User: The target is a DUF192 domain-containing protein from Luteibacter sp. 329MFSha, with this sequence: MLTRVLSVAFFLAPLAATAATPPSVTLHGARFSTEFAVSDAQRERGLMFRTELKPDQSMLFIFPDSQPRAFWMKNTLIPLDILYFDGARKLVAMQLNAQPCKADPCAIYPSDGRDAAYVLEVAAGAAGRLGLKLGETLAIEGAAPSAR

The starting design is a 94-residue minibinder: EDEDEDEEEELLGLDEEEREELVKEMIKKLKKYLKKVKEKDPRKLYRKLMRKAFALLQEYLGPDSKVFKWRGALPENVVQFLTEIVKEVLKERR

In silico complex, binder last:
């Protein structure tokens, strides 16, 4: 007498495990959670209208090529350190303590004549606290697009 | 017809003659500024020249220019325009 037991193995893989590994960067041994800005629209918006950026939070701008860059602080409400990295992810320029600018004329914060493919924005003072020097390597965790 | 030419002209709002005149005037003013600057660090000097060049561009184009609609990374064409002017000034320093 053969008894059939129908077992439904409910294989609910955790399809909602979206927050398992948020993007992050590591610089001089410090880890920052990051948001990627990889399209023209995302890079144009940046951190505009943000009222807070915590000491361990960042935004990473990723460009398709390595060229001289410049950022400005128009409609940015929090002071920032702007860190420029080349295509090999080496720190090539820093613009420290960039201040909010609500009205023209707003100053620019250039990459100091160096080509950059990545730009990291962090709360002002982070570079000083870490003792950052030019030539430091940015480590990127998560599925970051290539900077080609 | 040529989208690249239309984008550059639309971005700066300048025809070829206007652009050439602006470049000449900016180089002249930047060379005068360079004579007054005491900065010895090449990176900080470049930074000061780029900031001065951008200020001159803002003065010339006025507040309604499309250049100033960007709010984070400056458009690549604007950065390249300023970069070439500053590099020319640095080649010809006295």
């Amino acid at each position: 007498m053969l008894t059939r037991v129908l077992s439904v193995a409910f294989f609910l893989a955790p399809l909602a495990a979206t927050a398992a590994t948020p993007p992050s960067v590591t610089l001089h041994g410090a880890r920052f959670s990051t948001e990627f800005a990889v399209s023209d629209a995302q890079r144009e918006r940046g951190l505009m209208f943000r009222t807070e950026l915590k000491p361990d939070q960042s935004m990473l701008f990723i460009f398709p090529d390595s060229q001289p860059r410049a950022f400005w602080m128009k409609n940015t409400l929090i002071p920032l350190d702007i860190l420029y990295f080349d295509g090999a992810r080496k720190l090539v320029a820093m613009q420290l303590n960039a201040q909010p600018c609500k009205a023209d004329p707003c100053a620019i914060y250039p990459s100091d004549g160096r080509d950059a493919a990545y730009v990291l924005e962090v709360a002002a003072g982070a570079a000083g606290r870490l003792g950052l020097k030019l030539g430091e390597t940015l480590a990127i965790e998560g599925a970051a697009p290539s900077a080609r | 017809e040529d989208e690249d030419e239309d984008e550059e002209e639309e971005l700066l709002g300048l025809d070829e003659e206007e652009r050439e005149e602006l470049v000449k005037e900016m180089i002249k003013k930047l060379k005068k500024y360079l004579k007054k600057v005491k900065e010895k660090d090449p990176r900080k000097l470049y930074r000061k020249l780029m900031r001065k060049a951008f200020a001159l561009l803002q003065e010339y184009l006025g507040p309604d220019s499309k250049v100033f609609k960007w709010r984070g990374a400056l458009p690549e064409n604007v950065v390249q325009f300023l970069t070439e002017i500053v590099k020319e000034v640095l080649k010809e320093r006295r």

How does it sit?

Advisor: All structures and binding outcomes here are predictions from modeled complexes, not measurements. Binder helix 4, from R43 to F54, lies against target residues including Q95, I108, P110 and D112. A binder loop follows, forming backbone hydrogen bonds with target E44, A70, W72 and K74. Binder helix 5 then meets target Q67 through A70.

User: Round 1 changes F to W at position 54, G to A at 72 and E to Q at 76. Binder F54 rests against target W72 and I108, G72 pairs its backbone with target E44 and W72, and E76 touches target Q67 near the acidic D65. What happens?

Advisor: The combination is predicted to boost binding and becomes the incumbent. W54 adds contact with target A107 and a hydrogen bond to the C106 backbone, while A72 reaches target F61. Q76 hydrogen-bonds to target Q67, R69 and the P68 backbone. Relieving repulsion from D65 may help, but this round cannot apportion credit.

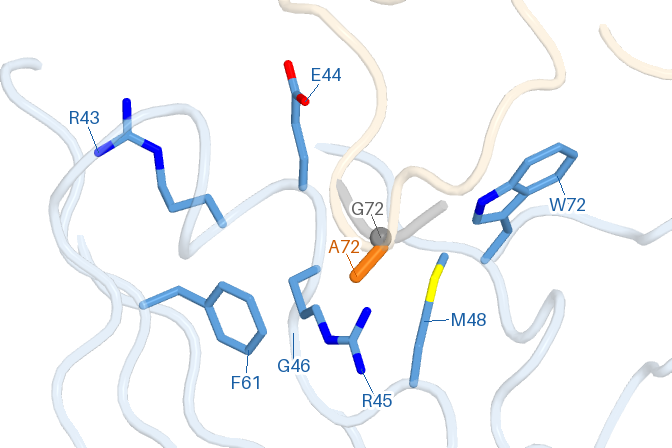
G to A at position 72 near target E44, F61 and W72, with the old side chain gray, the new one orange and target residues blue. Each close-up shows one of several predicted models, with close polar atoms joined by dashes; the description keeps to bonds found in a majority of the models.

User: Round 2 is A to I at position 55, a helix 4 residue with no lasting hold on the target.

Advisor: Predicted binding is essentially unchanged, so the incumbent stays. I55 finds no consistent partner either, which probably explains why the extra bulk earns nothing.

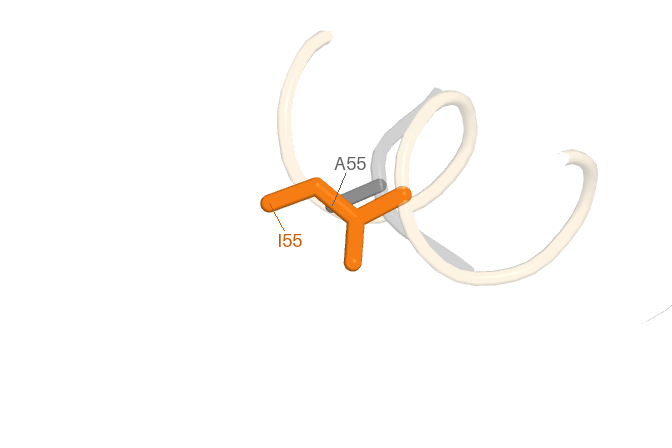
A to I at position 55, with no target residue near enough to draw.

User: What about round 3, Y to Q at position 46? The tyrosine lies against target D112 and G113.

Advisor: The calculation sees little difference, and Y46 is kept. Glutamine still touches target D112 and hydrogen-bonds to the G113 backbone, so the ring appears dispensable.

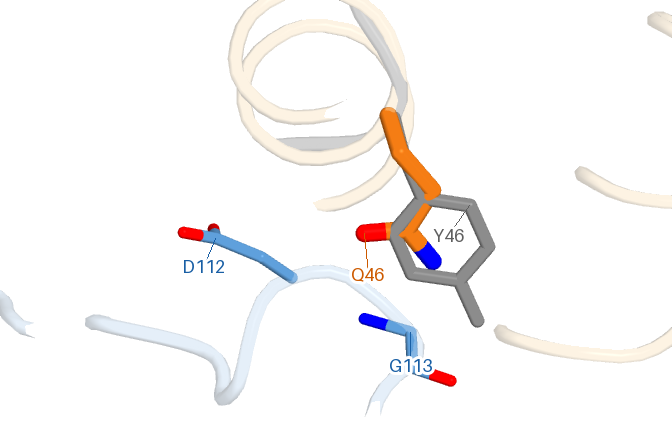
Y to Q at position 46, beside target D112 and G113.

User: Round 4 pairs R to E at position 51 with L to Y at 82. Binder R51 hydrogen-bonds to target Q95 and the I108 backbone, while L82 only grazes I108.

Advisor: This design is predicted to bind worse and is dropped. Y82 settles against target I108, but E51 loses both hydrogen bonds. Glutamate cannot donate to a backbone carbonyl, a plausible cost, though the tyrosine may share the blame.

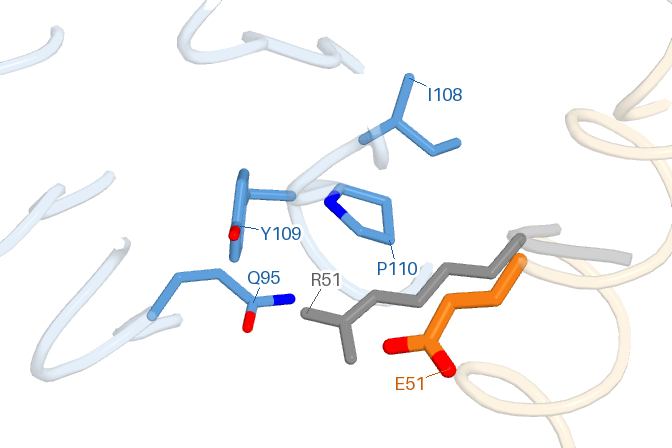
R to E at position 51, near target Q95, I108 and P110.

User: In round 5, A goes to L at position 73. The alanine touches target R43, F63 and F71, and shares a backbone hydrogen bond with that arginine.

Advisor: It comes out about level, so A73 remains. Leucine meets the same target residues but loses the backbone bond. The patch seems to accept a larger side chain without rewarding it.

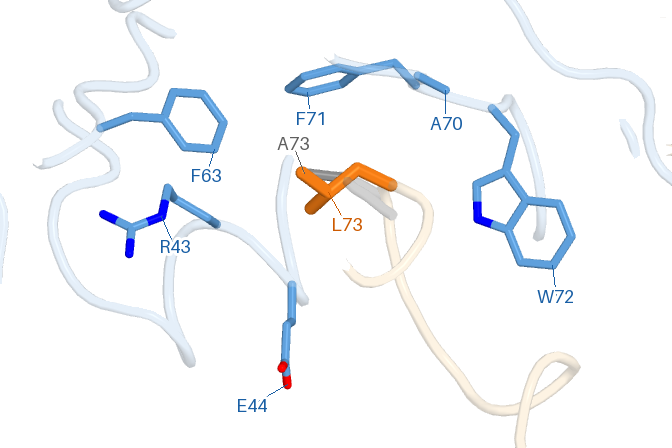
A to L at position 73, near target R43, F63 and F71.

User: Round 6 tries Y to M at position 46, where tyrosine covers target D112 and G113.

Advisor: Predicted binding holds steady, and the incumbent stands. Methionine covers the same spot. Together with the glutamine result, this suggests that various uncharged side chains will serve.

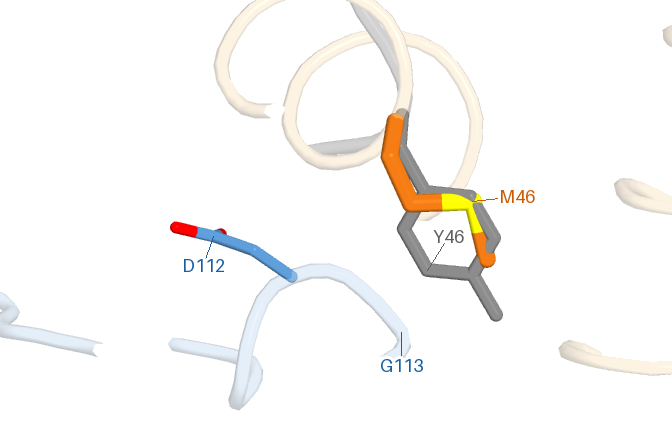
Y to M at position 46, beside target D112 and G113.

User: Round 7 is L to D at position 74. This leucine nestles against target A70, F71, W72 and I108, and its backbone bonds to that of A70.

Advisor: The edit is disfavored by the calculation and discarded. D74 keeps no stable contact, and binder residues 71 and 72 lose their backbone bonds to the target. Burying a charge among nonpolar groups is costly, so the leucine probably anchors the loop.

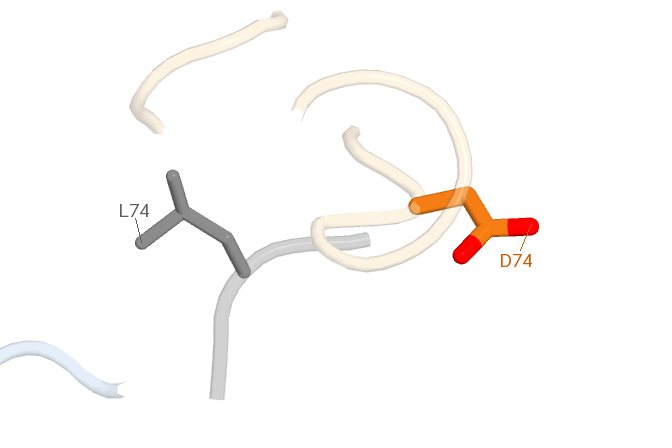
L to D at position 74, with the old binder overlaid on the new pose and no target residue near enough to draw.

User: And round 8, R to M at position 71? Binder R71 lies along target E44 in a salt bridge, and its backbone bonds to target W72.

Advisor: That is predicted to diminish binding, so R71 stays. M71 merely brushes target W72, and binder A72 loses its backbone pairing with target E44 and W72. Losing the side-chain contact with E44 may let the loop slip.

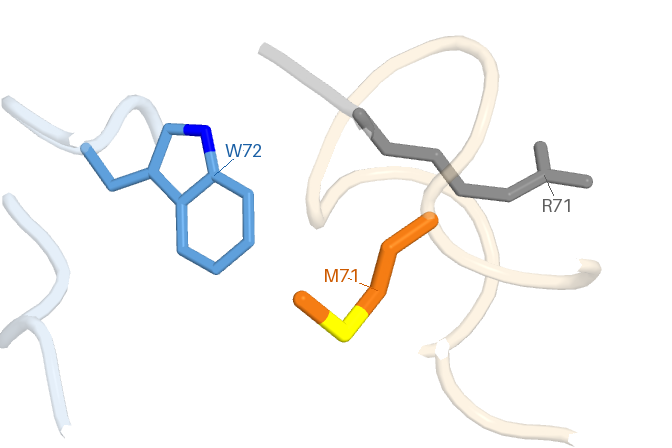
R to M at position 71 near target W72, with the old binder overlaid on the new pose.

User: Round 9 combines R to N at position 51 with R to H at 71. Binder R51 bonds to target Q95 and the I108 backbone, and R71 engages target E44 and W72.

Advisor: The pair is favored by the calculation and forms the new incumbent. N51 retains the bond to target I108. H71 keeps the E44 contact and the W72 backbone bond, so the salt bridge is not essential. Binder R43 gains a salt bridge with target D112, Y46 reaches target P110 and M50 reaches target I108. Helix 4 may be seating more closely, though neither edit is tested alone.

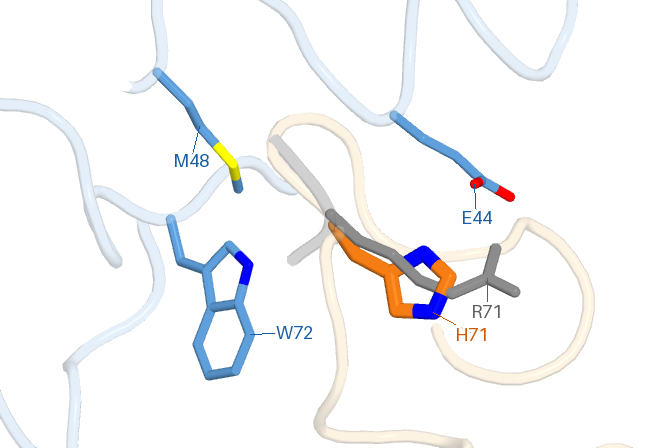
R to H at position 71, near target E44, M48 and W72.

User: Round 10 changes R to Q at position 43, Y to R at 46 and Q to N at 76. Binder R43 bonds to target D112 and the V92 backbone, Y46 touches target P110, D112 and G113, and Q76 bonds to target Q67, P68 and R69.

Advisor: Together they are predicted to diminish binding and are set aside. Q43 touches target D112 without the salt bridge or the V92 bond, and R46 makes only glancing contact. The shorter N76 holds just target R69. Any of these losses could be responsible.

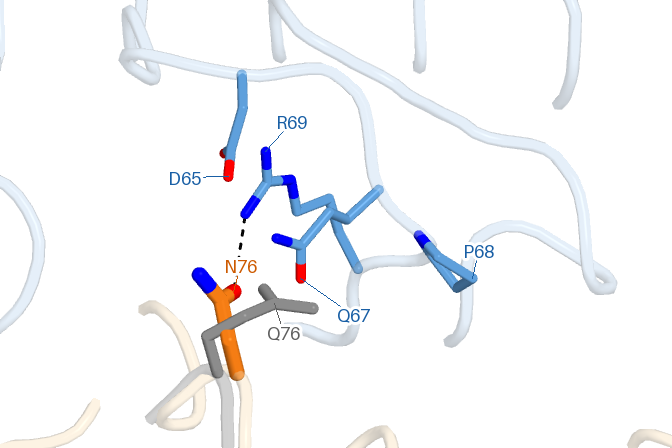
Q to N at position 76, near target Q67, P68 and R69.

User: Round 11 takes M to F at position 50 and N to V at 51. Binder M50 sits against target I108 and P110, and N51 bonds to the I108 backbone.

Advisor: The calculation disfavors the pair, leaving the incumbent in place. F50 extends to target A70, but valine cannot make the hydrogen bond, and binder R43 loses its bridge to target D112. Either edit might shift the helix.

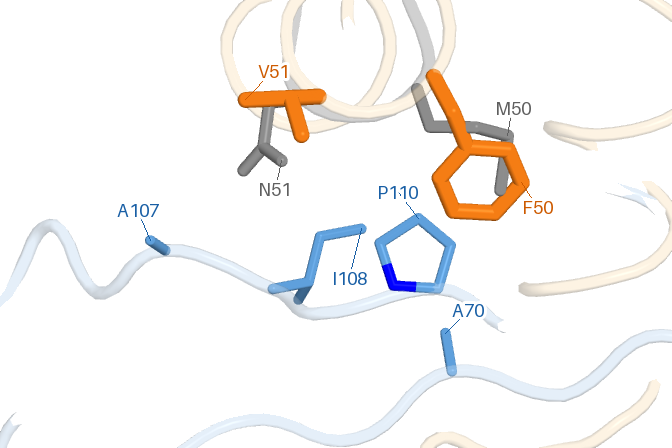
M to F at position 50 and N to V at 51, near target A70, I108 and P110.

User: Round 12 is H to Y at position 71 with A to S at 72. Binder H71 touches target E44 and bonds to W72 through its backbone, while A72 pairs with the backbones of both.

Advisor: No real change is predicted, and neither edit is kept. Y71 rests against target E44 and W72. S72 preserves the pairing and adds a hydrogen bond to the target R45 backbone. That bond brings no net gain, perhaps because it only replaces one to water.

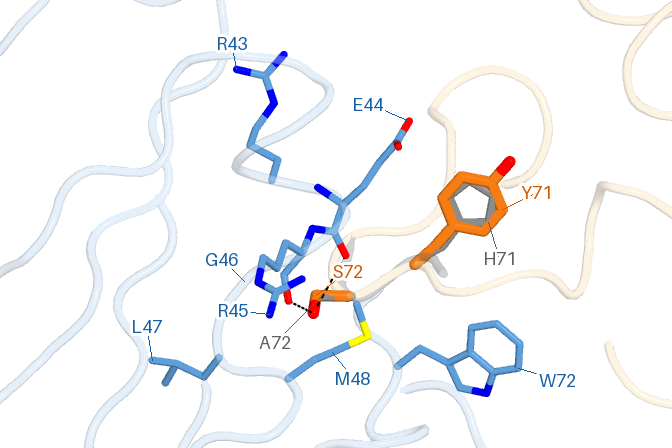
H to Y at position 71 and A to S at 72, near target E44, R45 and W72.

User: Round 13 brings R to Y at position 43 and N to W at 51. Binder R43 holds target V92 and D112, close to the positive R114, and N51 holds the target I108 backbone.

Advisor: The result is predicted to bind worse and is not adopted. Y43 leans on target R114, giving up the V92 and D112 bonds. W51 still hydrogen-bonds to target I108, but binder R47 and M50 lose their respective holds on target M94 and I108. The missing arginine, the added bulk or both may loosen helix 4.

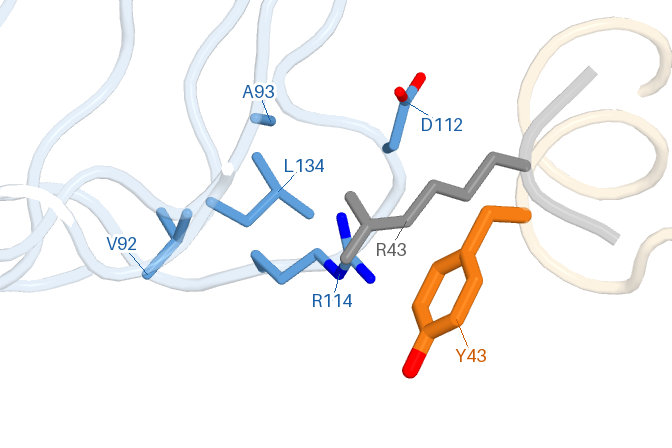
R to Y at position 43, near target V92, D112 and R114.

User: Round 14 makes N to L at position 51 and Q to L at 80. Binder N51 has its bond to target I108, and Q80 only skims target Q67.

Advisor: These edits are predicted to diminish binding, so both are dropped. L51 touches target I108 and L80 touches target P68, but the hydrogen bond goes, as does the bridge from binder R43 to target D112. The nonpolar contacts apparently fail to compensate.

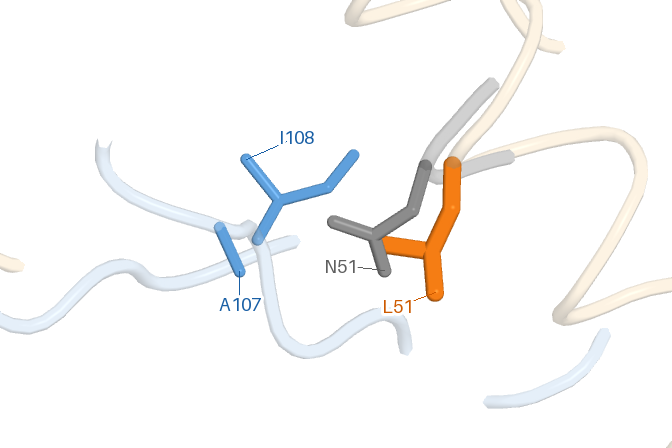
N to L at position 51, beside target A107 and I108.

User: Round 15 joins N to Y at position 51 with F to L at 68. These binder residues hydrogen-bond to target I108 and, through the F68 backbone, target K74.

Advisor: Worse binding is predicted, and the incumbent holds. L68 keeps its backbone bond and touches target W72, while Y51 trades the I108 bond for contact with target A107. Position 51 is a recurring suspect, but it never changes alone.

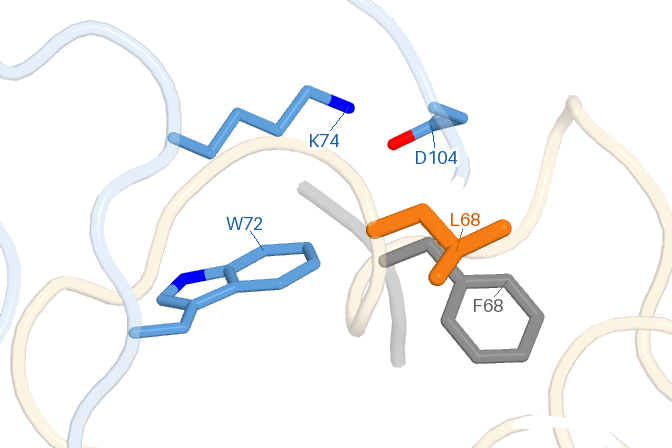
F to L at position 68, near target W72, K74 and D104.

User: Round 16 reverts W to F at position 54. The tryptophan meets target W72 and I108 and bonds to the C106 backbone.

Advisor: The two come out roughly even, and W54 stays. Phenylalanine keeps the W72 and I108 contacts without the hydrogen bond. Aromatic packing seems to be what counts, hinting that round 1 owes more to its other edits.

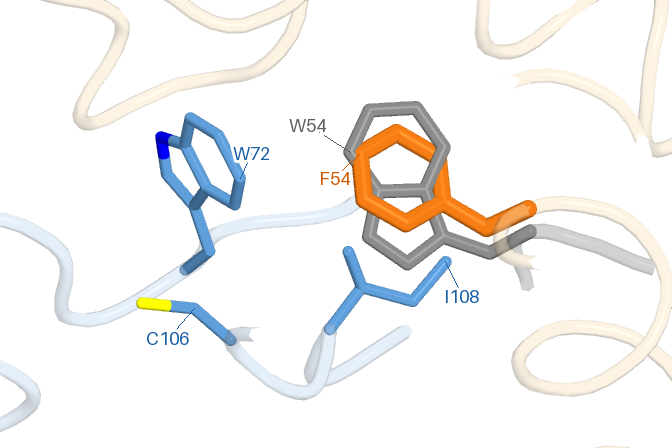
W to F at position 54, near target W72, C106 and I108.

User: Round 17 is W to P at position 70, where the tryptophan lies against target M48 and F49.

Advisor: Proline is predicted to boost binding and joins the incumbent. It touches target M48, K74 and N75. Binder A72 and A73 gain contact with target F61 and F63, respectively, though binder F68 loses its bond to target K74. Proline restricts the backbone and may hold the loop in a shape that fits.

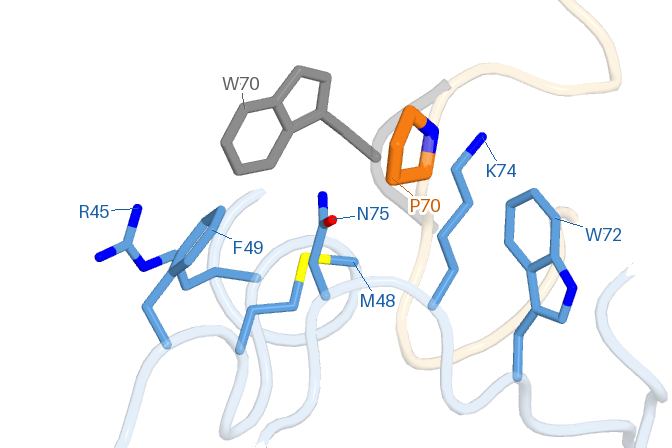
W to P at position 70, near target M48, F49, K74 and N75.

User: Which design is best overall?

Advisor: The round 17 design, which carries N51, W54, P70, H71, A72 and Q76. It is predicted to bind far better than the start, with a confidently modeled interface. Its sequence is: EDEDEDEEEELLGLDEEEREELVKEMIKKLKKYLKKVKEKDPRKLYRKLMNKAWALLQEYLGPDSKVFKPHAALPQNVVQFLTEIVKEVLKERR

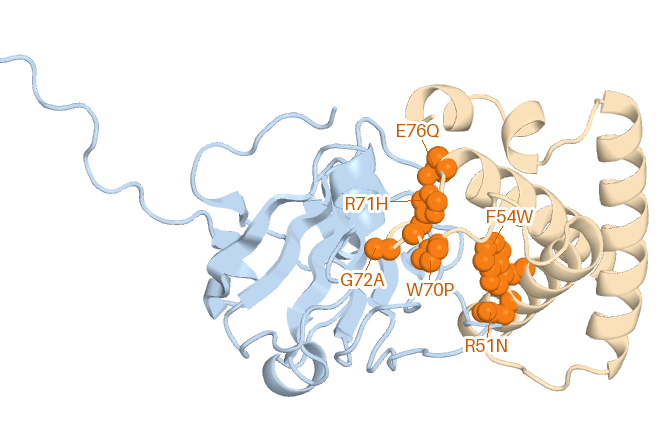
The whole final complex, with the target pale blue, the binder pale orange and side chains that differ from the start as orange spheres.

User: What does this target want from a binder?

Advisor: The predictions favor a loop whose backbone pairs with target E44, A70 and W72, anchored by a nonpolar leucine at binder position 74. Proline suits position 70, a small residue fits 72, and 71 does well with arginine, histidine or tyrosine against target E44.

On helix 4, the favored design uses arginines at 43 and 47 to reach target D112, methionine at 50 and an aromatic ring at 54 against target I108, and a compact hydrogen-bond donor at 51. On helix 5, glutamine at 76 engages target Q67 through R69. Support for 43, 50, 51 and 76 comes from combined edits, and 47 is never varied.

The calculations argue against aspartate at 74 and methionine at 71 and, less firmly, against replacing R43 or putting acidic, nonpolar or aromatic residues at 51. Extra bulk at 55 or 73, or glutamine or methionine at 46, brings no predicted gain.